# Shaping a nanobody for a Flavobacterium sorting domain

The target, from a T9SS type A sorting domain-containing protein of Flavobacterium sp.: PNEPSFGPYSKACTIKTPMQARAIASDVQLEVVNVFEALAYPNPFAENFKLDVKTNSEASIQVRVYDMIGKLVEDKMINASDIQNFELGNQYPSGVYNVIVSQESNTKTLRVIKR

The starting binder, a nanobody: EVQLLESGGGLVQPGGSLRLSCAASGRTLSKLVMAWFRQAPGKERELVSEILDDGSTNYADSVKGRFTISRDNSKNTLYLQMNSLKPEDTAVYYCNALYLDGYKVLEYWGQGTLVTVSS

The predicted pose of the binder on its target:
């Protein structure tokens, strides 16, 4: 006796698109227990801004500030214990700035706006 | 990923000249802000010169008139022509590149090349 047979089920073809590689990004290493975070405040700022840096290192912190076309406008090495009191930006022209905060091998980039 | 490789350092007498080169690989350099920094023994690293993506240049006062930064985009190479060298120019010279892409900033450093100015 002939019974109708079902063909094989069609398998959904999932095309996995590779995540776009960031061709200019640095290699990322996962460092468990490494805490390095930074925020700038106030942002925007009228007179100056400060950095709130969370870190488990006592090494000095380097702060480099670039204007929007990449000119270096400030480059300071600051003790970790002094960073919360250090003021930046007082004599900057109004505009957008990129702030690179570095400690040892850790780096954080922030964007701030001078009014 | 961009990689930067400096060359051209060495020992030179006061008054002499050297040209440093920084070859980049990985991406076209035309959208990068590039710079030379230096660090003498026992001193903090300082900016020597920078060249912005529009071609404008800036120099530290201590090197103005003696050093010339330039970039050859067809060779993906940054140069620093150093003339009238003085002993105080002795340092490790580092190539630096900064990529500014709207909402992200990426920074790259070379390994450094030693320049010694000595009698």

The site combines a target loop, D67 to L72, with strands carrying R64, Y66, N98, I100, T109 and R111. The binder's CDR1 and CDR2 face the loop, its CDR3 meets the strands, and its framework residues F37 and L47 rest on target L72. Numbering is sequential along each chain, with no antibody scheme.

Every structure and binding change here is a computer prediction, not an observation. Each variant is compared with the parent, the best design so far, and every swap is in the binder.

## CDR2 and the outer part of CDR3

How does L52→I + D53→Y + V105→I look for binding?

Result: Promising, as predicted binding improves, and this becomes the parent. In CDR2, I52 keeps its hold on target I69 while trading K71 for G70. D53 has no lasting contact, whereas Y53 lies against target I69, a natural partner for an aromatic ring. In CDR3, I105 meets target N98 and T109, as valine does. Extra nonpolar contact may explain the gain, but no single swap can be credited.

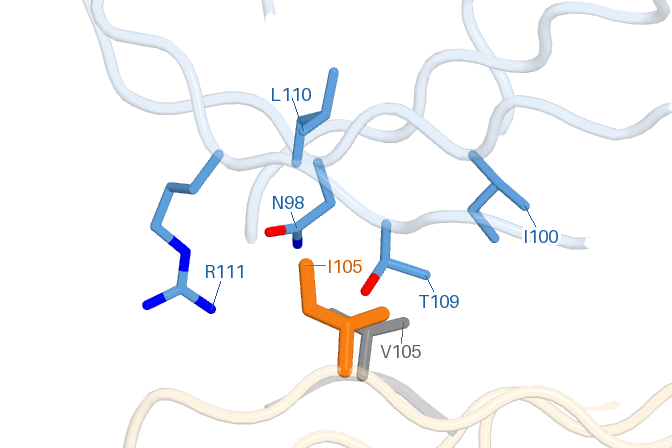
V105→I near target N98, I100 and T109, with the old side chain gray, the new one orange and target residues blue. Each close-up shows one of several predicted models, with close polar atoms joined by dashes; some don't hold up in repeat predictions, and the text doesn't count them.

Does the I105→D variant hold on to the target more tightly?

Result: Seemingly not; its predicted grip loosens greatly. The parent's I105 sits against target N98 and T109, but with aspartate the model cannot place the binder reliably. This spot probably needs nonpolar bulk, and a carboxylate is costly to shield from water.

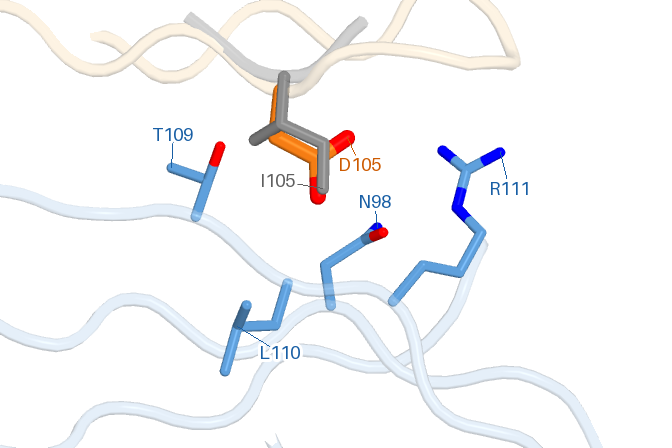
I105→D laid onto the parent's pose, near target N98 and T109.

Is V33→H + E50→I + G102→Y a gain-of-affinity combination?

Result: No, predicted affinity falls sharply, and no convincing complex emerges. In the parent, CDR1's V33 rests on target G70, CDR2's E50 hydrogen-bonds to the backbone of target L72, and CDR3's G102 grazes target R111. Isoleucine's side chain cannot form that bond, and the two new rings may crowd their surroundings. Any of these could be responsible.

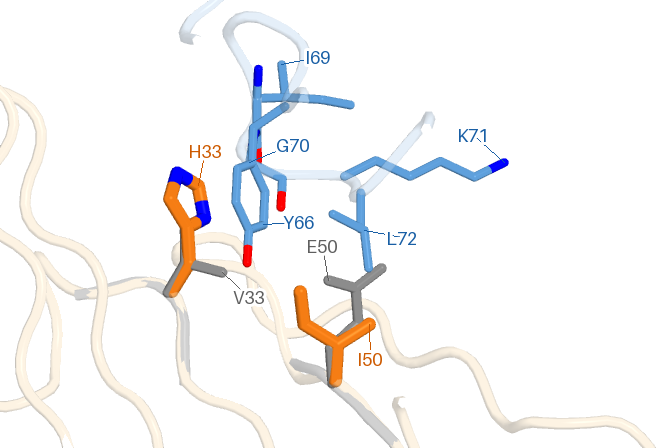
E50→I and V33→H laid onto the parent's pose, near target G70, K71 and L72.

What is your verdict on E50→L + I52→V + L100→M: a help, a hindrance, or neither?

Result: A major hindrance to predicted binding, leaving the binder's position uncertain. Leucine again removes the group that bonds to the backbone of target L72. Valine shortens the side chain meeting target I69 and G70, while methionine replaces a CDR3 leucine that only brushes target M68. E50 is a recurring suspect, though these variants do not isolate it.

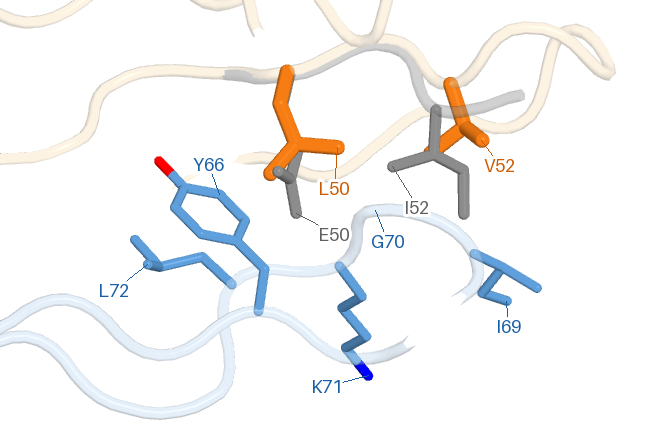
E50→L and I52→V laid onto the parent's pose, near target I69, G70 and L72.

True or false: I52→F + Y53→E + L98→V would boost the binder's affinity.

Result: False; computed affinity drops steeply, and no dependable arrangement is found. The parent's I52 and Y53 both cover target I69, and these swaps put a bulky ring and a charge beside that greasy side chain. In CDR3, valine has less reach than the leucine touching target Y66. All three changes could plausibly hurt.

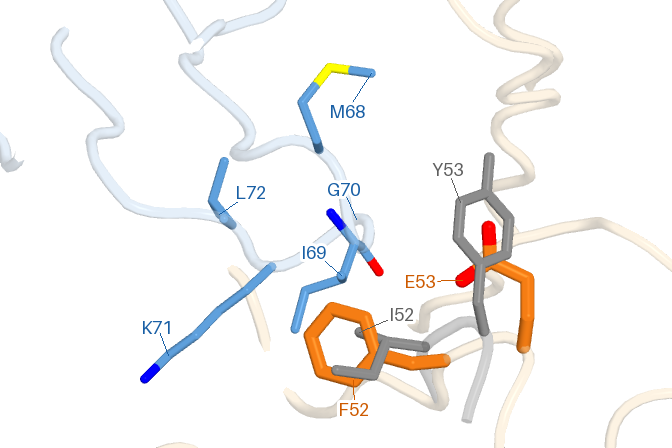
I52→F and Y53→E laid onto the parent's pose, near target I69 and G70.

Does Y103→P strengthen binding?

Result: Yes, it strengthens predicted binding, and the proline is carried forward. In CDR3, Y103 only skims target R111, and P103 makes no consistent contact, so the contacts do not explain the gain. Proline restricts the backbone and may steady a useful loop shape.

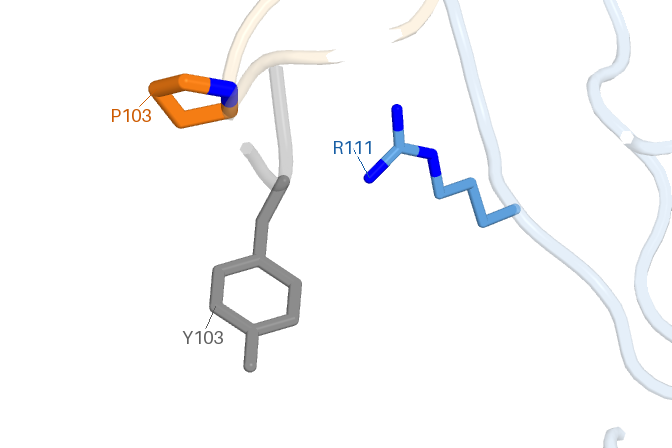
Y103→P beside target R111.

## Around target I69, Y66 and R64

How does I52→N + Y53→W + N96→Y look for binding?

Result: Very poor; predicted binding deteriorates badly, and the model settles on no trustworthy complex. Asparagine puts a polar group where I52 meets target I69 and G70, and tryptophan enlarges the neighbouring ring. At the base of CDR3, tyrosine replaces a small residue lightly touching target R64 and Y66. Lost nonpolar contact and crowding are both possible causes.

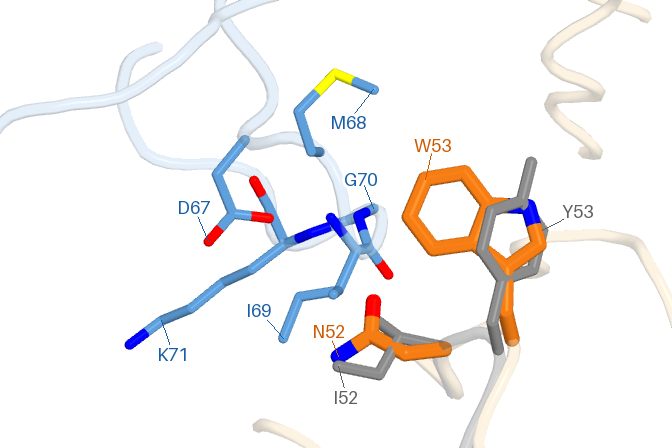
Y53→W and I52→N laid onto the parent's pose, near target I69 and G70.

Does the L98→I variant grip the target more tightly?

Result: Seemingly not; its modelled grip loosens, and the parent keeps leucine. Both side chains lean on target Y66, so the contacts offer no clear reason. Isoleucine branches closer to the backbone and may fit this parent less comfortably.

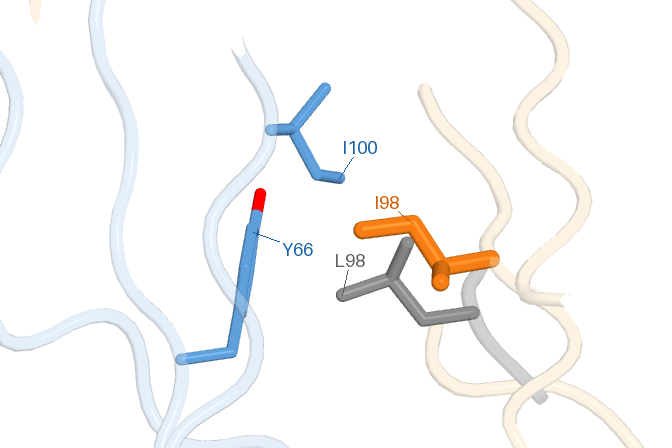
L98→I beside target Y66 and I100.

Is Y53→L + L98→F + E107→W a gain-of-affinity combination?

Result: No, it greatly reduces expected affinity, and the binder cannot be positioned with confidence. Tryptophan removes the carboxylate with which CDR3's E107 forms a salt bridge to target R64. Leucine takes away the ring beside target I69, and phenylalanine adds bulk against target Y66. The lost charge pair is a plausible culprit, but not an isolated one.

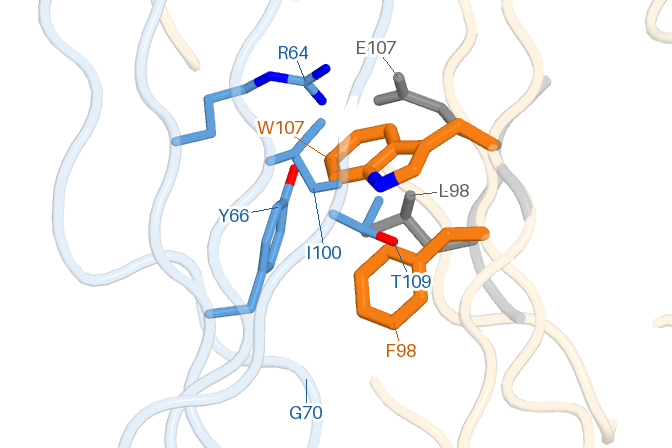
E107→W and L98→F laid onto the parent's pose, near target R64 and Y66.

Would you call N96→D a help, a hindrance, or neither?

Result: A large hindrance, the prediction says. An acid near target R64 sounds attractive, yet D96, like N96, makes only glancing contact with target R64 and Y66. The contacts leave the loss unexplained. Perhaps the new charge is partly buried without gaining a salt bridge in return.

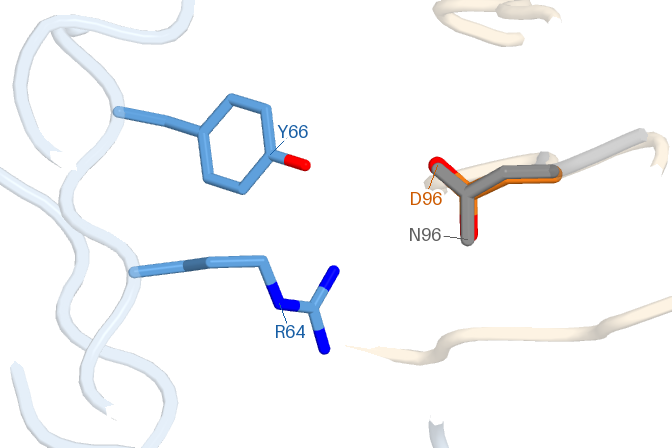
N96→D beside target R64 and Y66.

True or false: L32→F + L98→I + E107→D would raise affinity.

Result: True, predicted affinity goes up, and all three swaps enter the parent. CDR1 position 32 has no stable target contact before or after. I98 still meets target Y66, and the shorter D107 keeps the salt bridge to target R64. New contacts appear elsewhere: binder N96 hydrogen-bonds to target R64, binder L100 reaches target Y66, and binder Y53 reaches target G70.

This suggests a subtle resettling of the interface. L98→I lowers predicted binding on its own, so either its effect depends on context or the other swaps outweigh it.

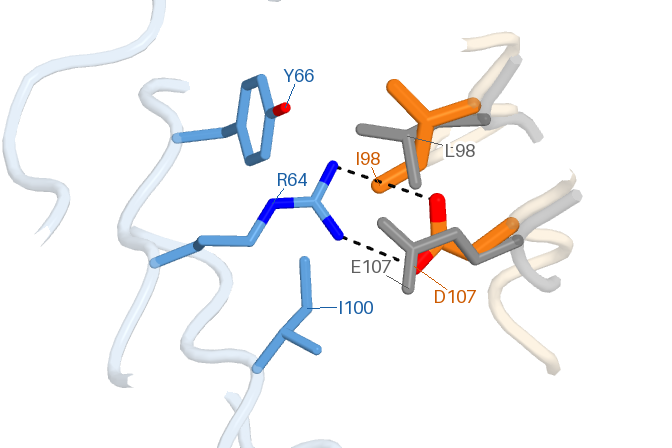
L98→I and E107→D near target R64, Y66 and I100.

## The target loop and the neighbouring strands

Does E50→D strengthen the binder's hold?

Result: No, predicted binding gets much weaker, with no reliable placement of the binder. The charge is unchanged, but aspartate is one carbon shorter and probably cannot reach the backbone of target L72 as E50 does. The earlier variants with nonpolar residues here fit the same need for a hydrogen bond.

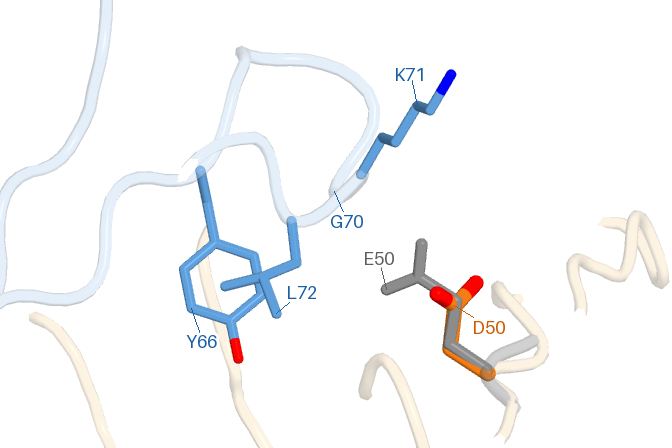
E50→D laid onto the parent's pose, near target K71 and L72.

How does I98→M look for binding?

Result: Very poor; computed binding falls a long way. Methionine keeps the contact with target Y66 and adds target I100. However, binder N96 loses its hydrogen bond to target R64, framework W109 leaves that same arginine, and binder L100 leaves target N98. The longer side chain seems to gain its contact at its neighbours' expense.

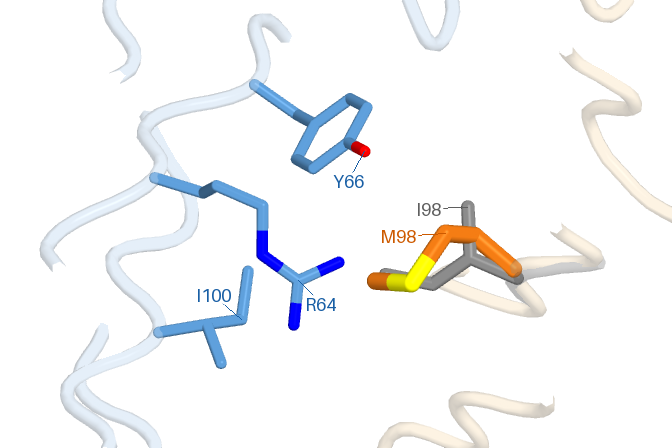
I98→M among target R64, Y66 and I100.

Does the N96→W + P103→E + I105→S variant hold on more tightly?

Result: Seemingly not; its predicted grip is far looser, and no credible binding position remains. Tryptophan replaces the amide bonded to target R64, and glutamate removes proline's restraint at a position with no regular target contact. Serine is small and polar where I105 covers target N98, I100 and T109. The blame cannot be divided among them.

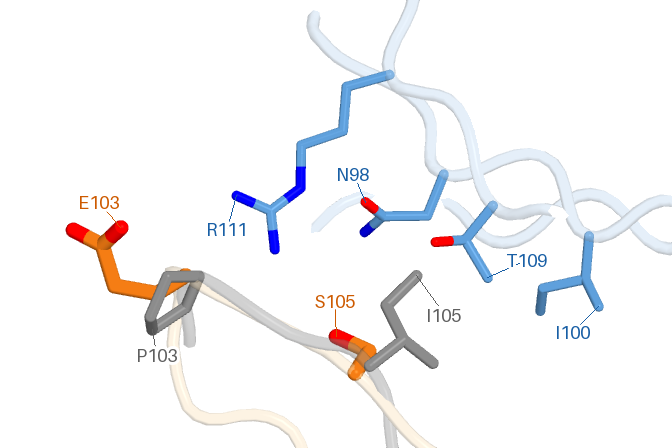
I105→S and P103→E laid onto the parent's pose, near target N98, I100, T109 and R111.

Is I52→Y a gain-of-affinity swap?

Result: No, modelled affinity drops heavily. I52 touches target I69 and G70, whereas tyrosine touches G70 and K71. Next door, binder Y53 loses its side-chain contacts with target I69 and G70, along with its backbone hydrogen bond to I69. The ring appears too large for this spot, prying CDR2 away from that part of the loop.

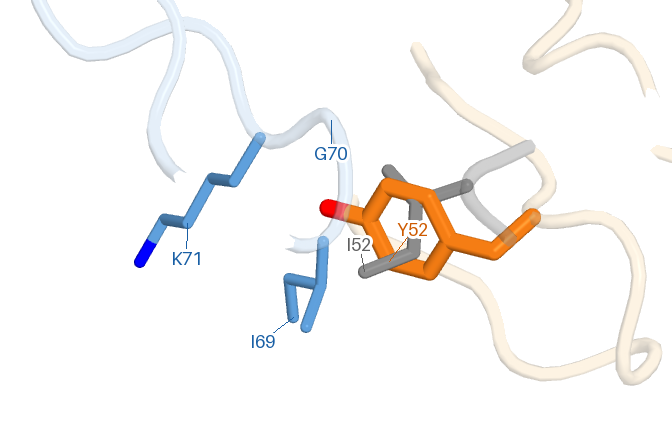
I52→Y beside target I69, G70 and K71.

And your verdict on Y53→I + N96→V + G102→Y: help, hindrance, or neither?

Result: A severe hindrance to predicted binding, and the binder shifts on the target. I53 keeps none of tyrosine's contacts with target I69 and G70, and V96 has no amide to bond to target R64. Y102 lies against target L110 and R111, but glycine's backbone hydrogen bond to R111 is gone, as is binder L100's contact with target N98. The added surface apparently cannot repay these losses.

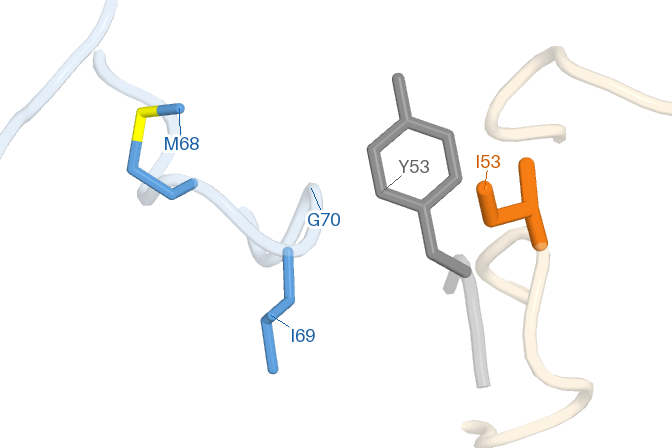
Y53→I near target M68, I69 and G70.

True or false: G102→I + I105→L + D107→S would boost affinity.

Result: False; expected affinity goes down sharply, and the model is unsure where the binder sits. Isoleucine may distort the backbone through which G102 bonds to target R111. Leucine reshapes the side chain over target N98, I100 and T109, and serine gives up the salt bridge to target R64. Their separate effects remain unknown.

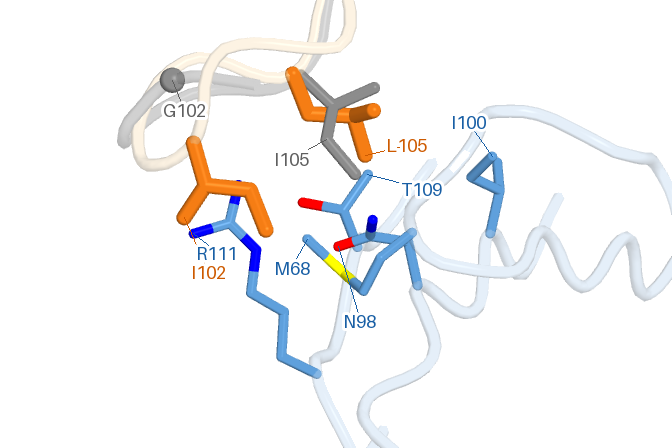
I105→L and G102→I laid onto the parent's pose, near target N98, I100, T109 and R111.

## What this target asks of a binder

The best design carries L32→F + L52→I + D53→Y + L98→I + Y103→P + V105→I + E107→D. Its predicted binding is far better than the starting binder's, and its interface is modelled with confidence.

Its sequence: EVQLLESGGGLVQPGGSLRLSCAASGRTLSKFVMAWFRQAPGKERELVSEIIYDGSTNYADSVKGRFTISRDNSKNTLYLQMNSLKPEDTAVYYCNAIYLDGPKILDYWGQGTLVTVSS

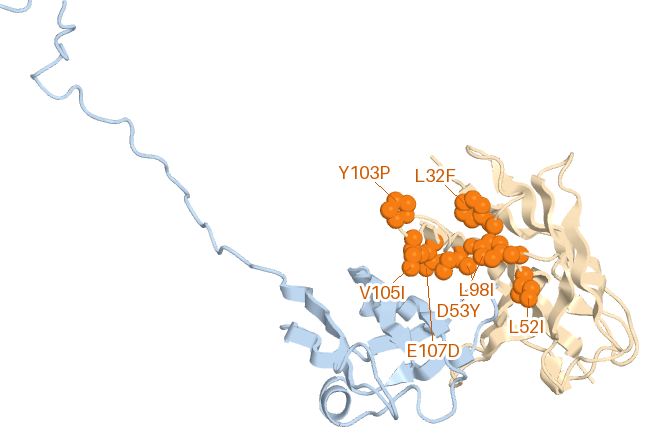
The final complex, with the target pale blue, the binder pale orange and side chains that differ from the start as orange spheres.

At the target loop, the predictions favor a compact nonpolar residue at binder position 52 and tyrosine at 53, together covering target I69 and G70. They favor glutamate at 50, long enough to reach the backbone of target L72. Binder V33 stays against target G70, and F37 and L47 against target L72, though none is tested individually.

On the strands, they favor an acid at binder 107 and a neutral asparagine at 96, both engaging target R64. A branched aliphatic residue at binder 98 suits target Y66, with leucine or isoleucine depending on context. Isoleucine at 105 covers target N98, I100 and T109, while binder L100 and G102 bond through their backbones to target R111. Proline is favored at 103, despite its lack of steady contact.

The clearest things to avoid, each predicted to cost heavily on its own, are a shorter acid at binder 50, tyrosine at 52, aspartate at 96 or 105, and methionine at 98. The predictions favor side chains that fit without disturbing their neighbours over ones that merely add bulk or charge.